The target is an L-2-amino-thiazoline-4-carboxylic acid hydrolase from Atopobiaceae, or possibly one domain of it. Its binding site is largely helical, with aromatic and aliphatic side chains bordered by charged ones. The binder is a 63-residue minibinder. Every structure and outcome here comes from computation, not experiment.

Target sequence: MADQTTNQIESLDEEGFRTSLGIEEARDERAGCAEWLWYLGRKWLAEEKGDGPLHQAIRQSGYDAAHGRYAGVKTTREFAKAFTAEPSRSVLKLKTLELTDDTFEVEFNECPLVTAWRELGATPEEVVKLCDIAMEEDRGAIEEIGTLNYELKETIAEGSHHCIVRITAKQQEAQA

Starting binder: SARREFFRESREEELDEDDALAELYRDMKEYARENFSGGSPSSFFRRVLNFLEDRFEEIQRRR

Predicted structure:
Amino acid sequence: MADQTTNQIESLDEEGFRTSLGIEEARDERAGCAEWLWYLGRKWLAEEKGDGPLHQAIRQSGYDAAHGRYAGVKTTREFAKAFTAEPSRSVLKLKTLELTDDTFEVEFNECPLVTAWRELGATPEEVVKLCDIAMEEDRGAIEEIGTLNYELKETIAEGSHHCIVRITAKQQEAQA
Amino acid sequence: SARREFFRESREEELDEDDALAELYRDMKEYARENFSGGSPSSFFRRVLNFLEDRFEEIQRRR
């Protein structure tokens, strides 16, 4: 299902064609991000300074994304539209599991960061910690949007076949 | 808590965070110098670095 949807959408027109041509660049950019996150994460852990500052810096990138990529987003459906847009849909091989006014649940079938970290020689424990740092962007975006809740149900980094993220509406503030 | 003579824990938490972010900024600048010389870093790297630069400048003004 997810593979068929991705292939069909990317071949539809010139704008779709340009989106397809940009997917490899987006995948390469994520691999580059894996390299500097791995370098900084290992350095800070080896120097016994922890990973808190990296968590904070990436969380701030999420706050910024709420005002850029997710500007104006308030609802699960609006978030899902922005979150599953290309190139992310193809790079992460996203599959929507549920989409209602109250819930957006999505499955990632690929994580280029984890793939790159494993190729760089990161240990399983390092991959888990780095993935947790990288997910701060989504956490920050959801926190800053302010009308939604974020839950990370499982991850490829921890050995699952998928990452699963669940976003739910805050009932009292979803439409305010 | 007696915040350790009134203020130490609160101030140390603020200083630790500020010092750590300043250190991270320096590390990211050094990474960029060593790895992106003559080239442009990714947009994500630039956004994180810009945030840290802004915080570094604010922290230096307080010191």

In the starting model, the binder's helix 1 lies along the target's Trp36, Leu40, Trp44 and Pro53. Its helix 3 reaches Trp36, Ala57 and Ile58, with polar links to Glu29 and Glu137.

## Position 20

Q: What does A20L do in helix 1?

A: It is predicted to be beneficial and becomes the running best. The binder's Ala20 touches only the target's Trp44, while leucine also reaches Lys49 and Pro53. The longer nonpolar side chain probably covers surface that a methyl group leaves exposed.

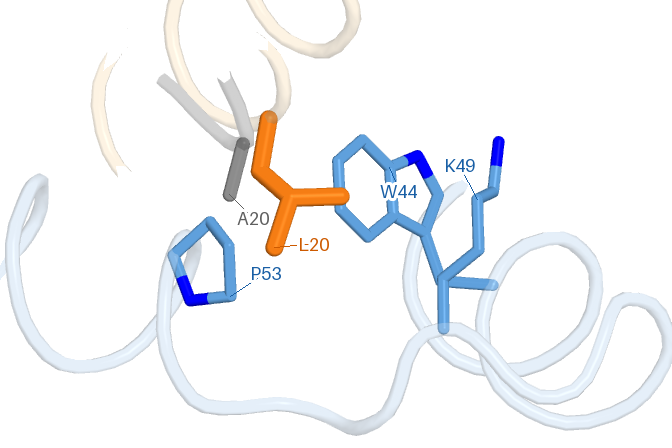
A20L beside target Trp44, Lys49 and Pro53, with the old side chain gray, the new one orange and the target's residues blue. In every panel, a dashed line is a polar contact in that particular model; the description keeps to bonds found in a majority of the models.

## Position 47

Q: Can lysine stand in for arginine in helix 3, as in R47K?

A: The substitution is predicted to be neutral, and the running best stands. The binder's Arg47 forms a salt bridge with target Glu137, whereas lysine finds no lasting partner. That bridge seems to contribute little here.

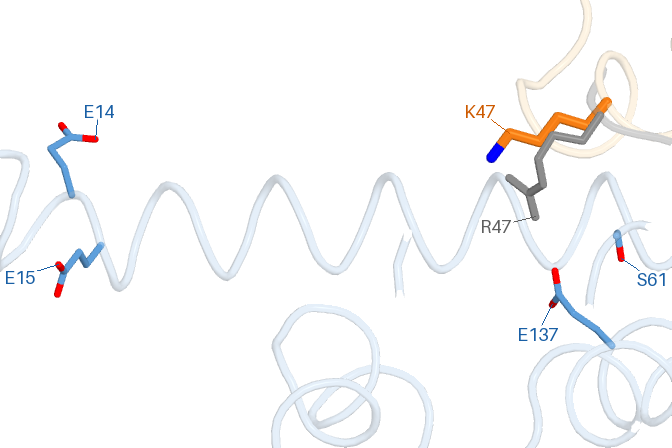
R47K with target Glu14, Glu15, Ser61 and Glu137.

## Positions 17, 31 and 46

Q: How does E17R/Y31F/R46K fare?

A: This mutant ranks worse and is set aside. In helix 1, Arg17 trades a hydrogen bond to target Gln56 for a glancing touch, while Phe31 keeps tyrosine's contacts with target Trp36 and Tyr39 and adds Glu35. Binder position 46, in helix 3, has no persistent contact either way. This mutant alone cannot apportion the loss.

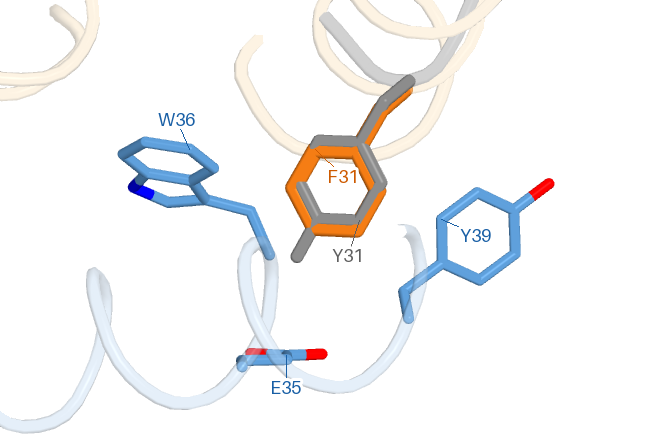
Y31F with target Glu35, Trp36 and Tyr39.

## Positions 7, 42 and 45

Q: What follows from F7Y/S42E/F45L?

A: The combination is predicted to be deleterious. In the binder's N-terminal loop, Tyr7 loses phenylalanine's packing against target Gly52 and Pro53. In another loop, Glu42 gains a hydrogen bond to target Trp36 but brings its negative charge close to Glu29. Leu45 of helix 3 still meets Trp36. Lost packing and charge repulsion are both plausible costs.

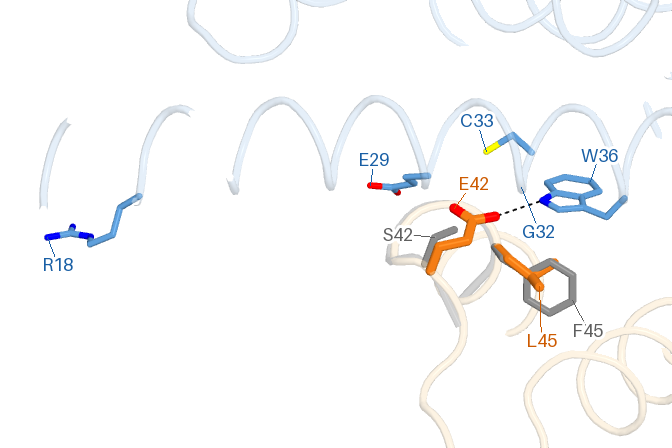
S42E and F45L among target Arg18, Glu29, Gly32, Cys33 and Trp36.

## Position 31

Q: What about Y31F by itself?

A: It ranks worse than the running best. Both rings rest against the target's Trp36 and Tyr39, so the contacts do not explain the drop. The binder's hydroxyl appears to matter, and its removal may also have hurt E17R/Y31F/R46K.

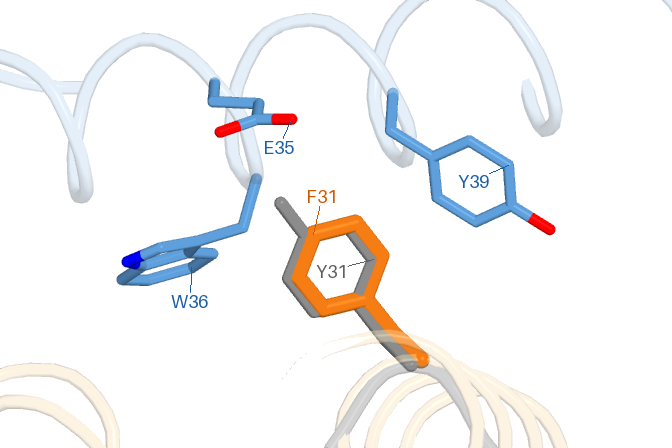
Y31F alone, with target Glu35, Trp36 and Tyr39.

## Positions 43 and 44

Q: How does helix 3 respond to S43R/F44L?

A: The pair ranks better and joins Leu20 in the running best. The binder's Arg43 keeps serine's backbone hydrogen bond to target Glu29, adds a salt bridge to it and leans on Phe17. Leu44 retains phenylalanine's contacts with target Cys33, Trp36 and Ile58 but gives up Glu137. Nearby, binder Ser42 gains a hydrogen bond to Trp36, and Val48 meets Ala57. Charge pairing is an appealing explanation, though neither substitution is tested alone.

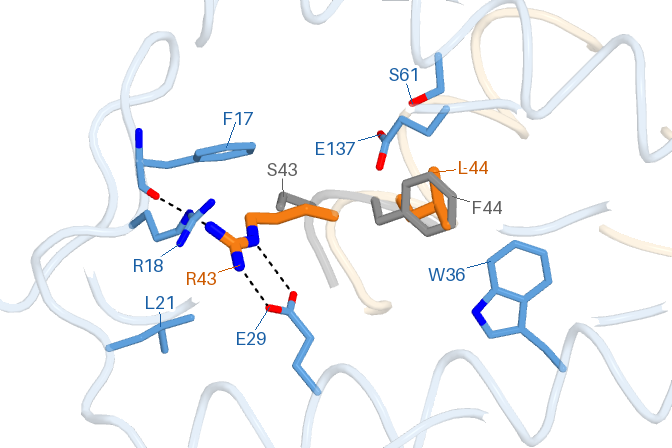
S43R and F44L with target residues including Phe17, Glu29, Trp36 and Glu137.

## Position 17

Q: What happens with a ring in helix 1, E17F?

A: The predicted effect is neutral, so it is not kept. The binder's Glu17 by now only grazes target Gln56, while phenylalanine lies against Gly52, Pro53 and Gln56. However, the binder shifts and its Leu21 loses Gln56, which may offset the added packing.

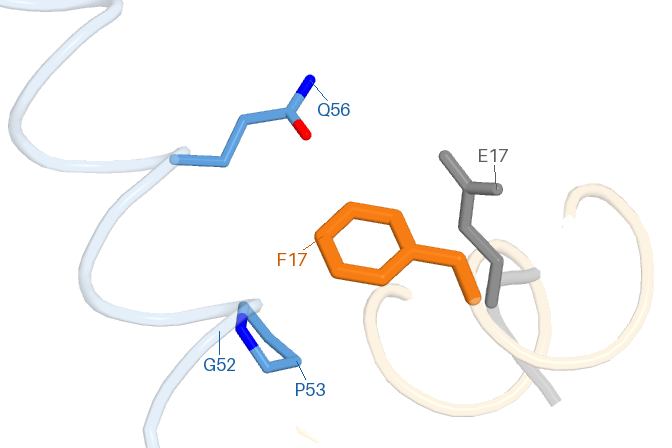
E17F with target Gly52, Pro53 and Gln56.

## Positions 29 and 40

Q: Does K29R/S40R change anything?

A: The mutant ranks about level with the running best, which stays. These binder positions, in helices 1 and 2, make no sustained contact with the target before or after, so the arginines probably have nothing to pair with.

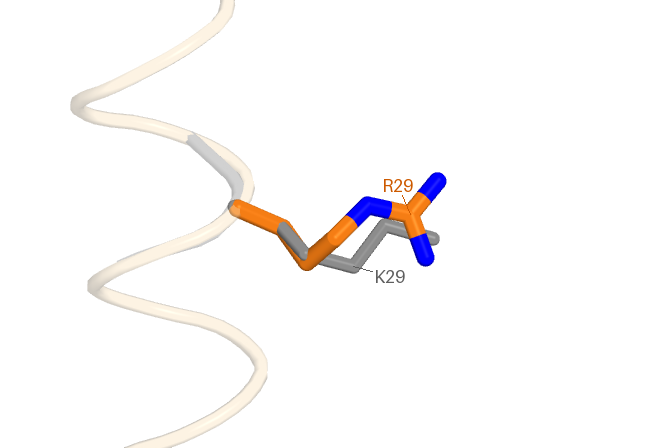
K29R, with no target residue close enough to draw.

## Positions 23 and 31

Q: How does helix 1 take E23H/Y31G?

A: It ranks far worse, and no reliable bound arrangement emerges. The binder's Glu23, though near the like-charged target Glu47, had packed against Trp44 and formed a salt bridge with Lys49. Its Tyr31 had covered target Trp36 and Tyr39. Histidine lacks the negative charge, and glycine removes the ring and tends to destabilize helices, so either could contribute.

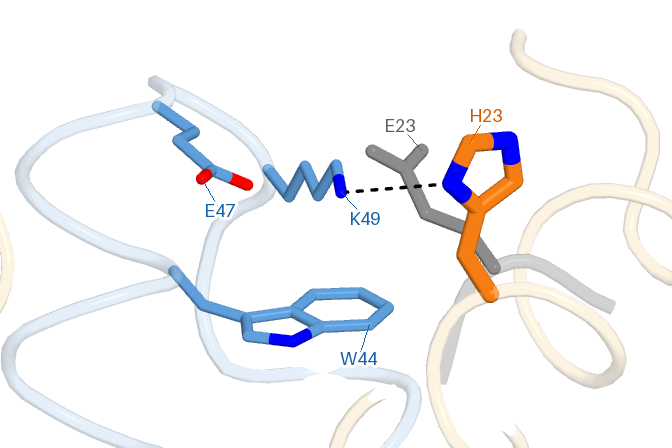
E23H with target Trp44, Glu47 and Lys49.

## Position 48

Q: What is the effect of V48F in helix 3?

A: This single substitution is predicted to be strongly deleterious. The binder's Val48 sits against target Ala57, and with phenylalanine the model can no longer place the binder confidently. A likely reason is that the ring needs more room than this arrangement offers.

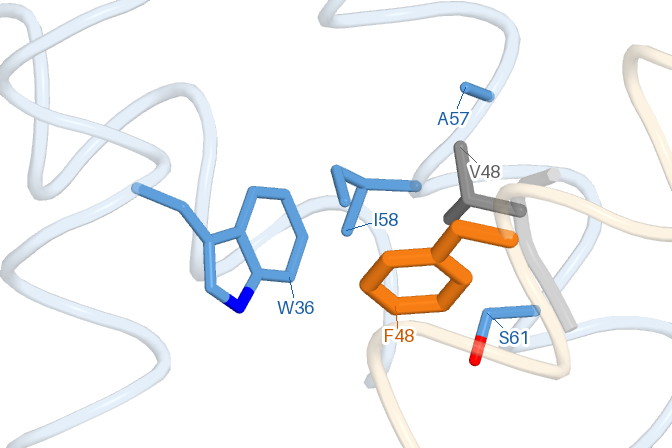
V48F with target Trp36, Ala57, Ile58 and Ser61.

## Positions 6 and 29

Q: Where does F6Y/K29R land?

A: It is predicted to be neutral and is not adopted. The binder's loop residue Phe6 touches target His55, Gln56 and Arg59, but tyrosine holds none of these contacts. Binder position 29 remains off the interface. The loop's packing appears dispensable at this stage.

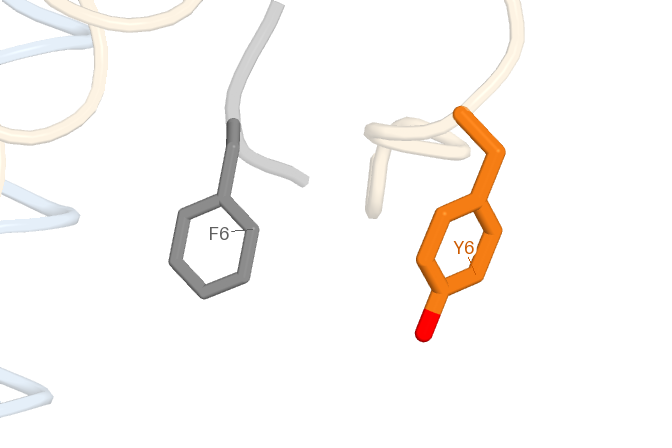
F6Y, with the old binder laid onto the new pose and no target residue near enough to draw.

## Position 41

Q: What does P41R do in helix 2?

A: The ranking is essentially unchanged, as is the running best. Neither proline nor arginine settles against the target. The binder moves and its Ser42 loses contact with target Glu29, at no evident cost.

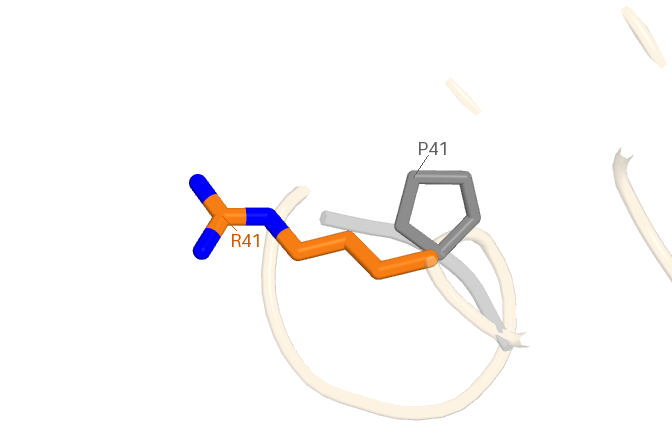
P41R, with no target residue within drawing range.

## Positions 39, 41 and 48

Q: And the combination G39A/P41R/V48A?

A: This mutant is predicted to be beneficial, and all three substitutions carry forward. In helix 2, position 39 stays clear of the target and Arg41 just brushes target Glu29. In helix 3, Ala48 only skims target Ala57 and Ile58, where valine packed against Ala57. The binder shifts: its Phe6 gains Gly52 and its Arg47 gains Ser61, while Leu20 loses Pro53 and Ser42 loses Glu29.

P41R alone was neutral, which points to the alanines or the combination. Ala48 may let helix 3 seat differently, and Ala39 may steady helix 2.

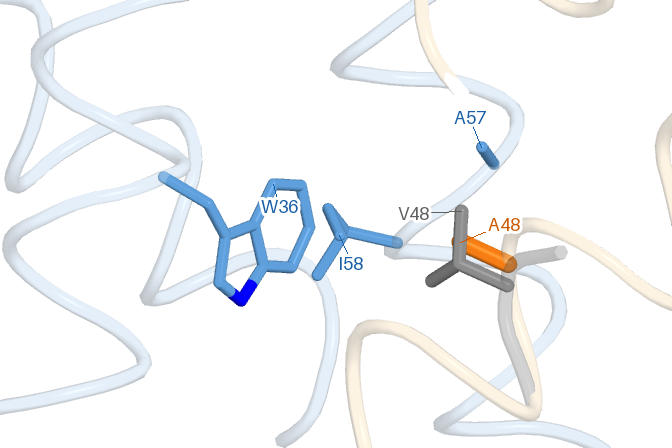
V48A with target Trp36, Ala57 and Ile58.

## Positions 51 and 52

Q: How does F51T/L52V compare?

A: It ranks worse than the new running best. In helix 3, Phe51 spans target Gln56, Ala57 and Gln60, but threonine reaches only Gln60. Val52 scarcely meets Ala57, which leucine packed against. The binder shifts, and although its Tyr31 gains a hydrogen bond to the target's Trp36 backbone, its Phe6 loses Gly52, His55 and Gln56. The smaller side chains probably cover this target helix less well.

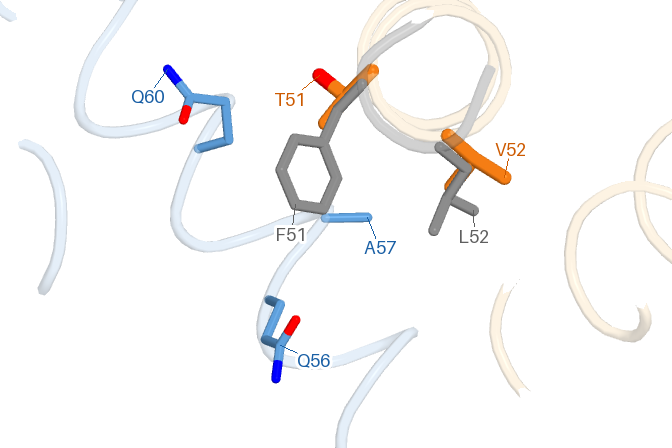
F51T and L52V with target Gln56, Ala57 and Gln60.

## Positions 6, 43 and 45

Q: What comes of F6Y/R43T/F45M?

A: The mutant ranks far worse. The binder's Tyr6 again loses the loop packing, and Thr43 offers target Glu29 a hydrogen bond but no salt bridge. Met45 adds target Cys33, Leu37 and Ile58 to phenylalanine's contact with Trp36. As the binder moves, its Phe7 loses Pro53 and its Ser42 loses the bond to Trp36. Since F6Y was tolerated earlier, positions 43 and 45 are the likelier causes, despite methionine's wider reach.

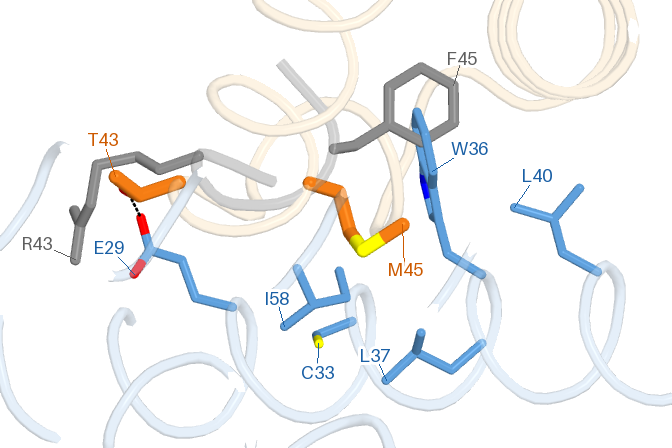
R43T and F45M with target Glu29, Cys33, Trp36, Leu37, Leu40 and Ile58.

## Positions 45 and 51

Q: How does the F45Y/F51L pair perform?

A: It is predicted to be strongly deleterious. The binder's Tyr45 still meets target Trp36, while Leu51 keeps Gln60, gains Ser61 and abandons Gln56 and Ala57. Binder Phe6 also loses much of its packing, and a new salt bridge from Arg41 to target Glu35 does not rescue the mutant. A hydroxyl in nonpolar surroundings could be costly, as could losing the ring at 51.

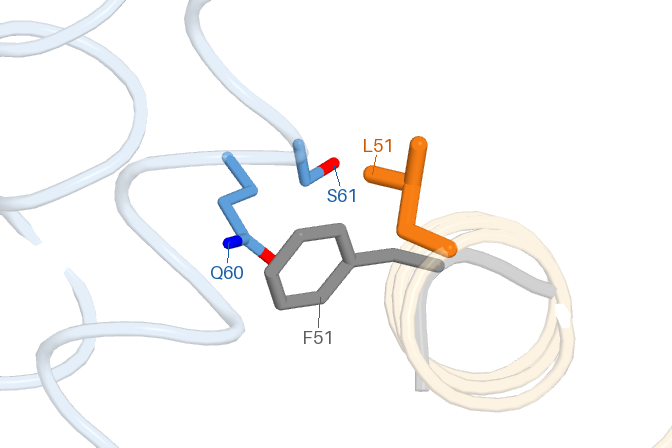
F51L with target Gln60 and Ser61, the old binder laid onto the new pose.

## Positions 6, 31 and 43

Q: What is the result of F6L/Y31I/R43H?

A: The prediction is deleterious. The binder's Leu6 holds none of phenylalanine's contacts, and Ile31 keeps target Tyr39 but trades Trp36 for Leu40. His43 hydrogen bonds to target Glu29 without arginine's salt bridge, and the binder shifts. The result fits a preference for Tyr31 and Arg43 without isolating either.

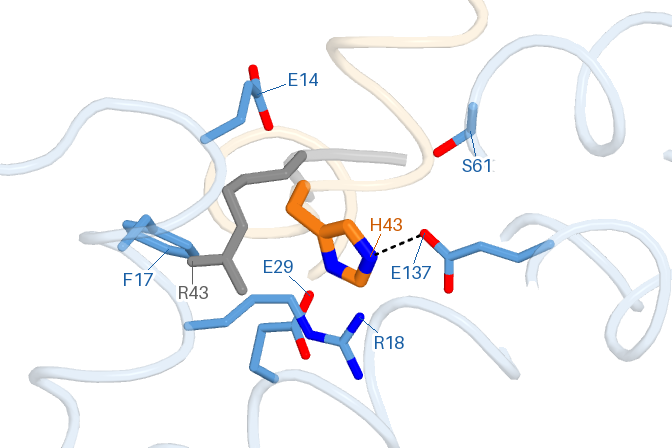
R43H with target residues including Phe17, Glu29 and Glu137.

## Positions 20, 44 and 48

Q: How does L20K/L44V/A48Y rank?

A: It ranks worse and is dropped. The binder's Lys20 touches target Pro53 instead of Trp44 and Lys49, and Val44 leaves Cys33, Trp36 and Ile58 for Ser61. Tyr48 lies against target Ala57 and Gln60 as the binder shifts. Binder Arg47 gains a salt bridge to Asp64, but Leu21 loses Pro53 and Gln56. Lost nonpolar packing and bulk at 48 are both plausible causes.

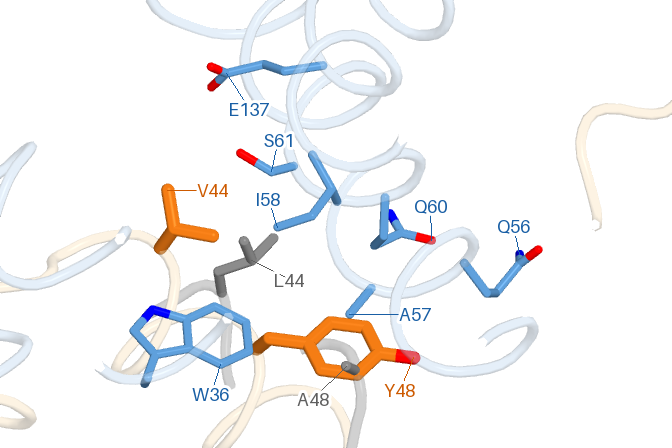
L44V and A48Y with target residues including Trp36, Ala57, Ile58, Gln60 and Ser61.

## The overall best

The best design carries A20L/G39A/P41R/S43R/F44L/V48A. It ranks far better than the start, with a confidently predicted interface.

Final binder: SARREFFRESREEELDEDDLLAELYRDMKEYARENFSGASRSRLFRRALNFLEDRFEEIQRRR

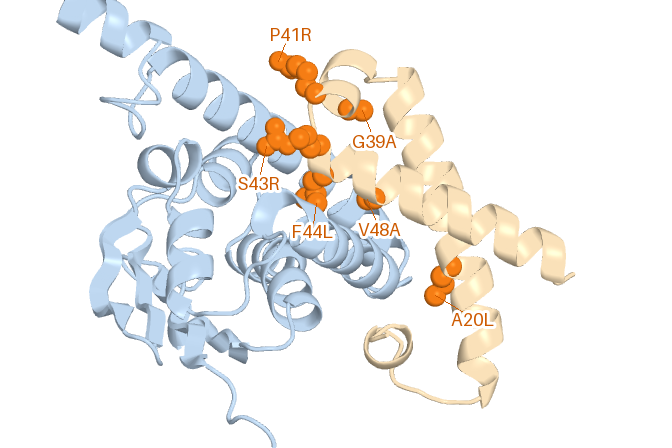
The final complex, with the target pale blue, the binder pale orange and side chains that differ from the start as orange spheres.

## What this target wants

The predictions favor nonpolar coverage of the target's Trp36, Trp44, Pro53, Ala57 and Ile58. On binder helix 1, that means leucine at 20, alongside the never-varied Leu21, Leu24 and Met28, and tyrosine at 31, where even phenylalanine ranks worse. On helix 3, they favor Leu44, Phe45, Phe51, Leu52 and a small residue at 48, though most of this evidence comes from combined substitutions.

Around that core, the favored design matches charges: binder Arg43 to target Glu29, and binder Glu23 and Asp27 to target Lys49, with Asp27 also reaching Lys43. Binder Phe6 and Phe7 add loop packing of less certain value, while positions 17, 29, 40 and 47 tolerate at least some change.

The predictions argue against a large ring at 48 and replacing Tyr31. More tentatively, they disfavor an acid beside target Glu29, losing the charge at 43, and exchanging the phenylalanines at 45 and 51.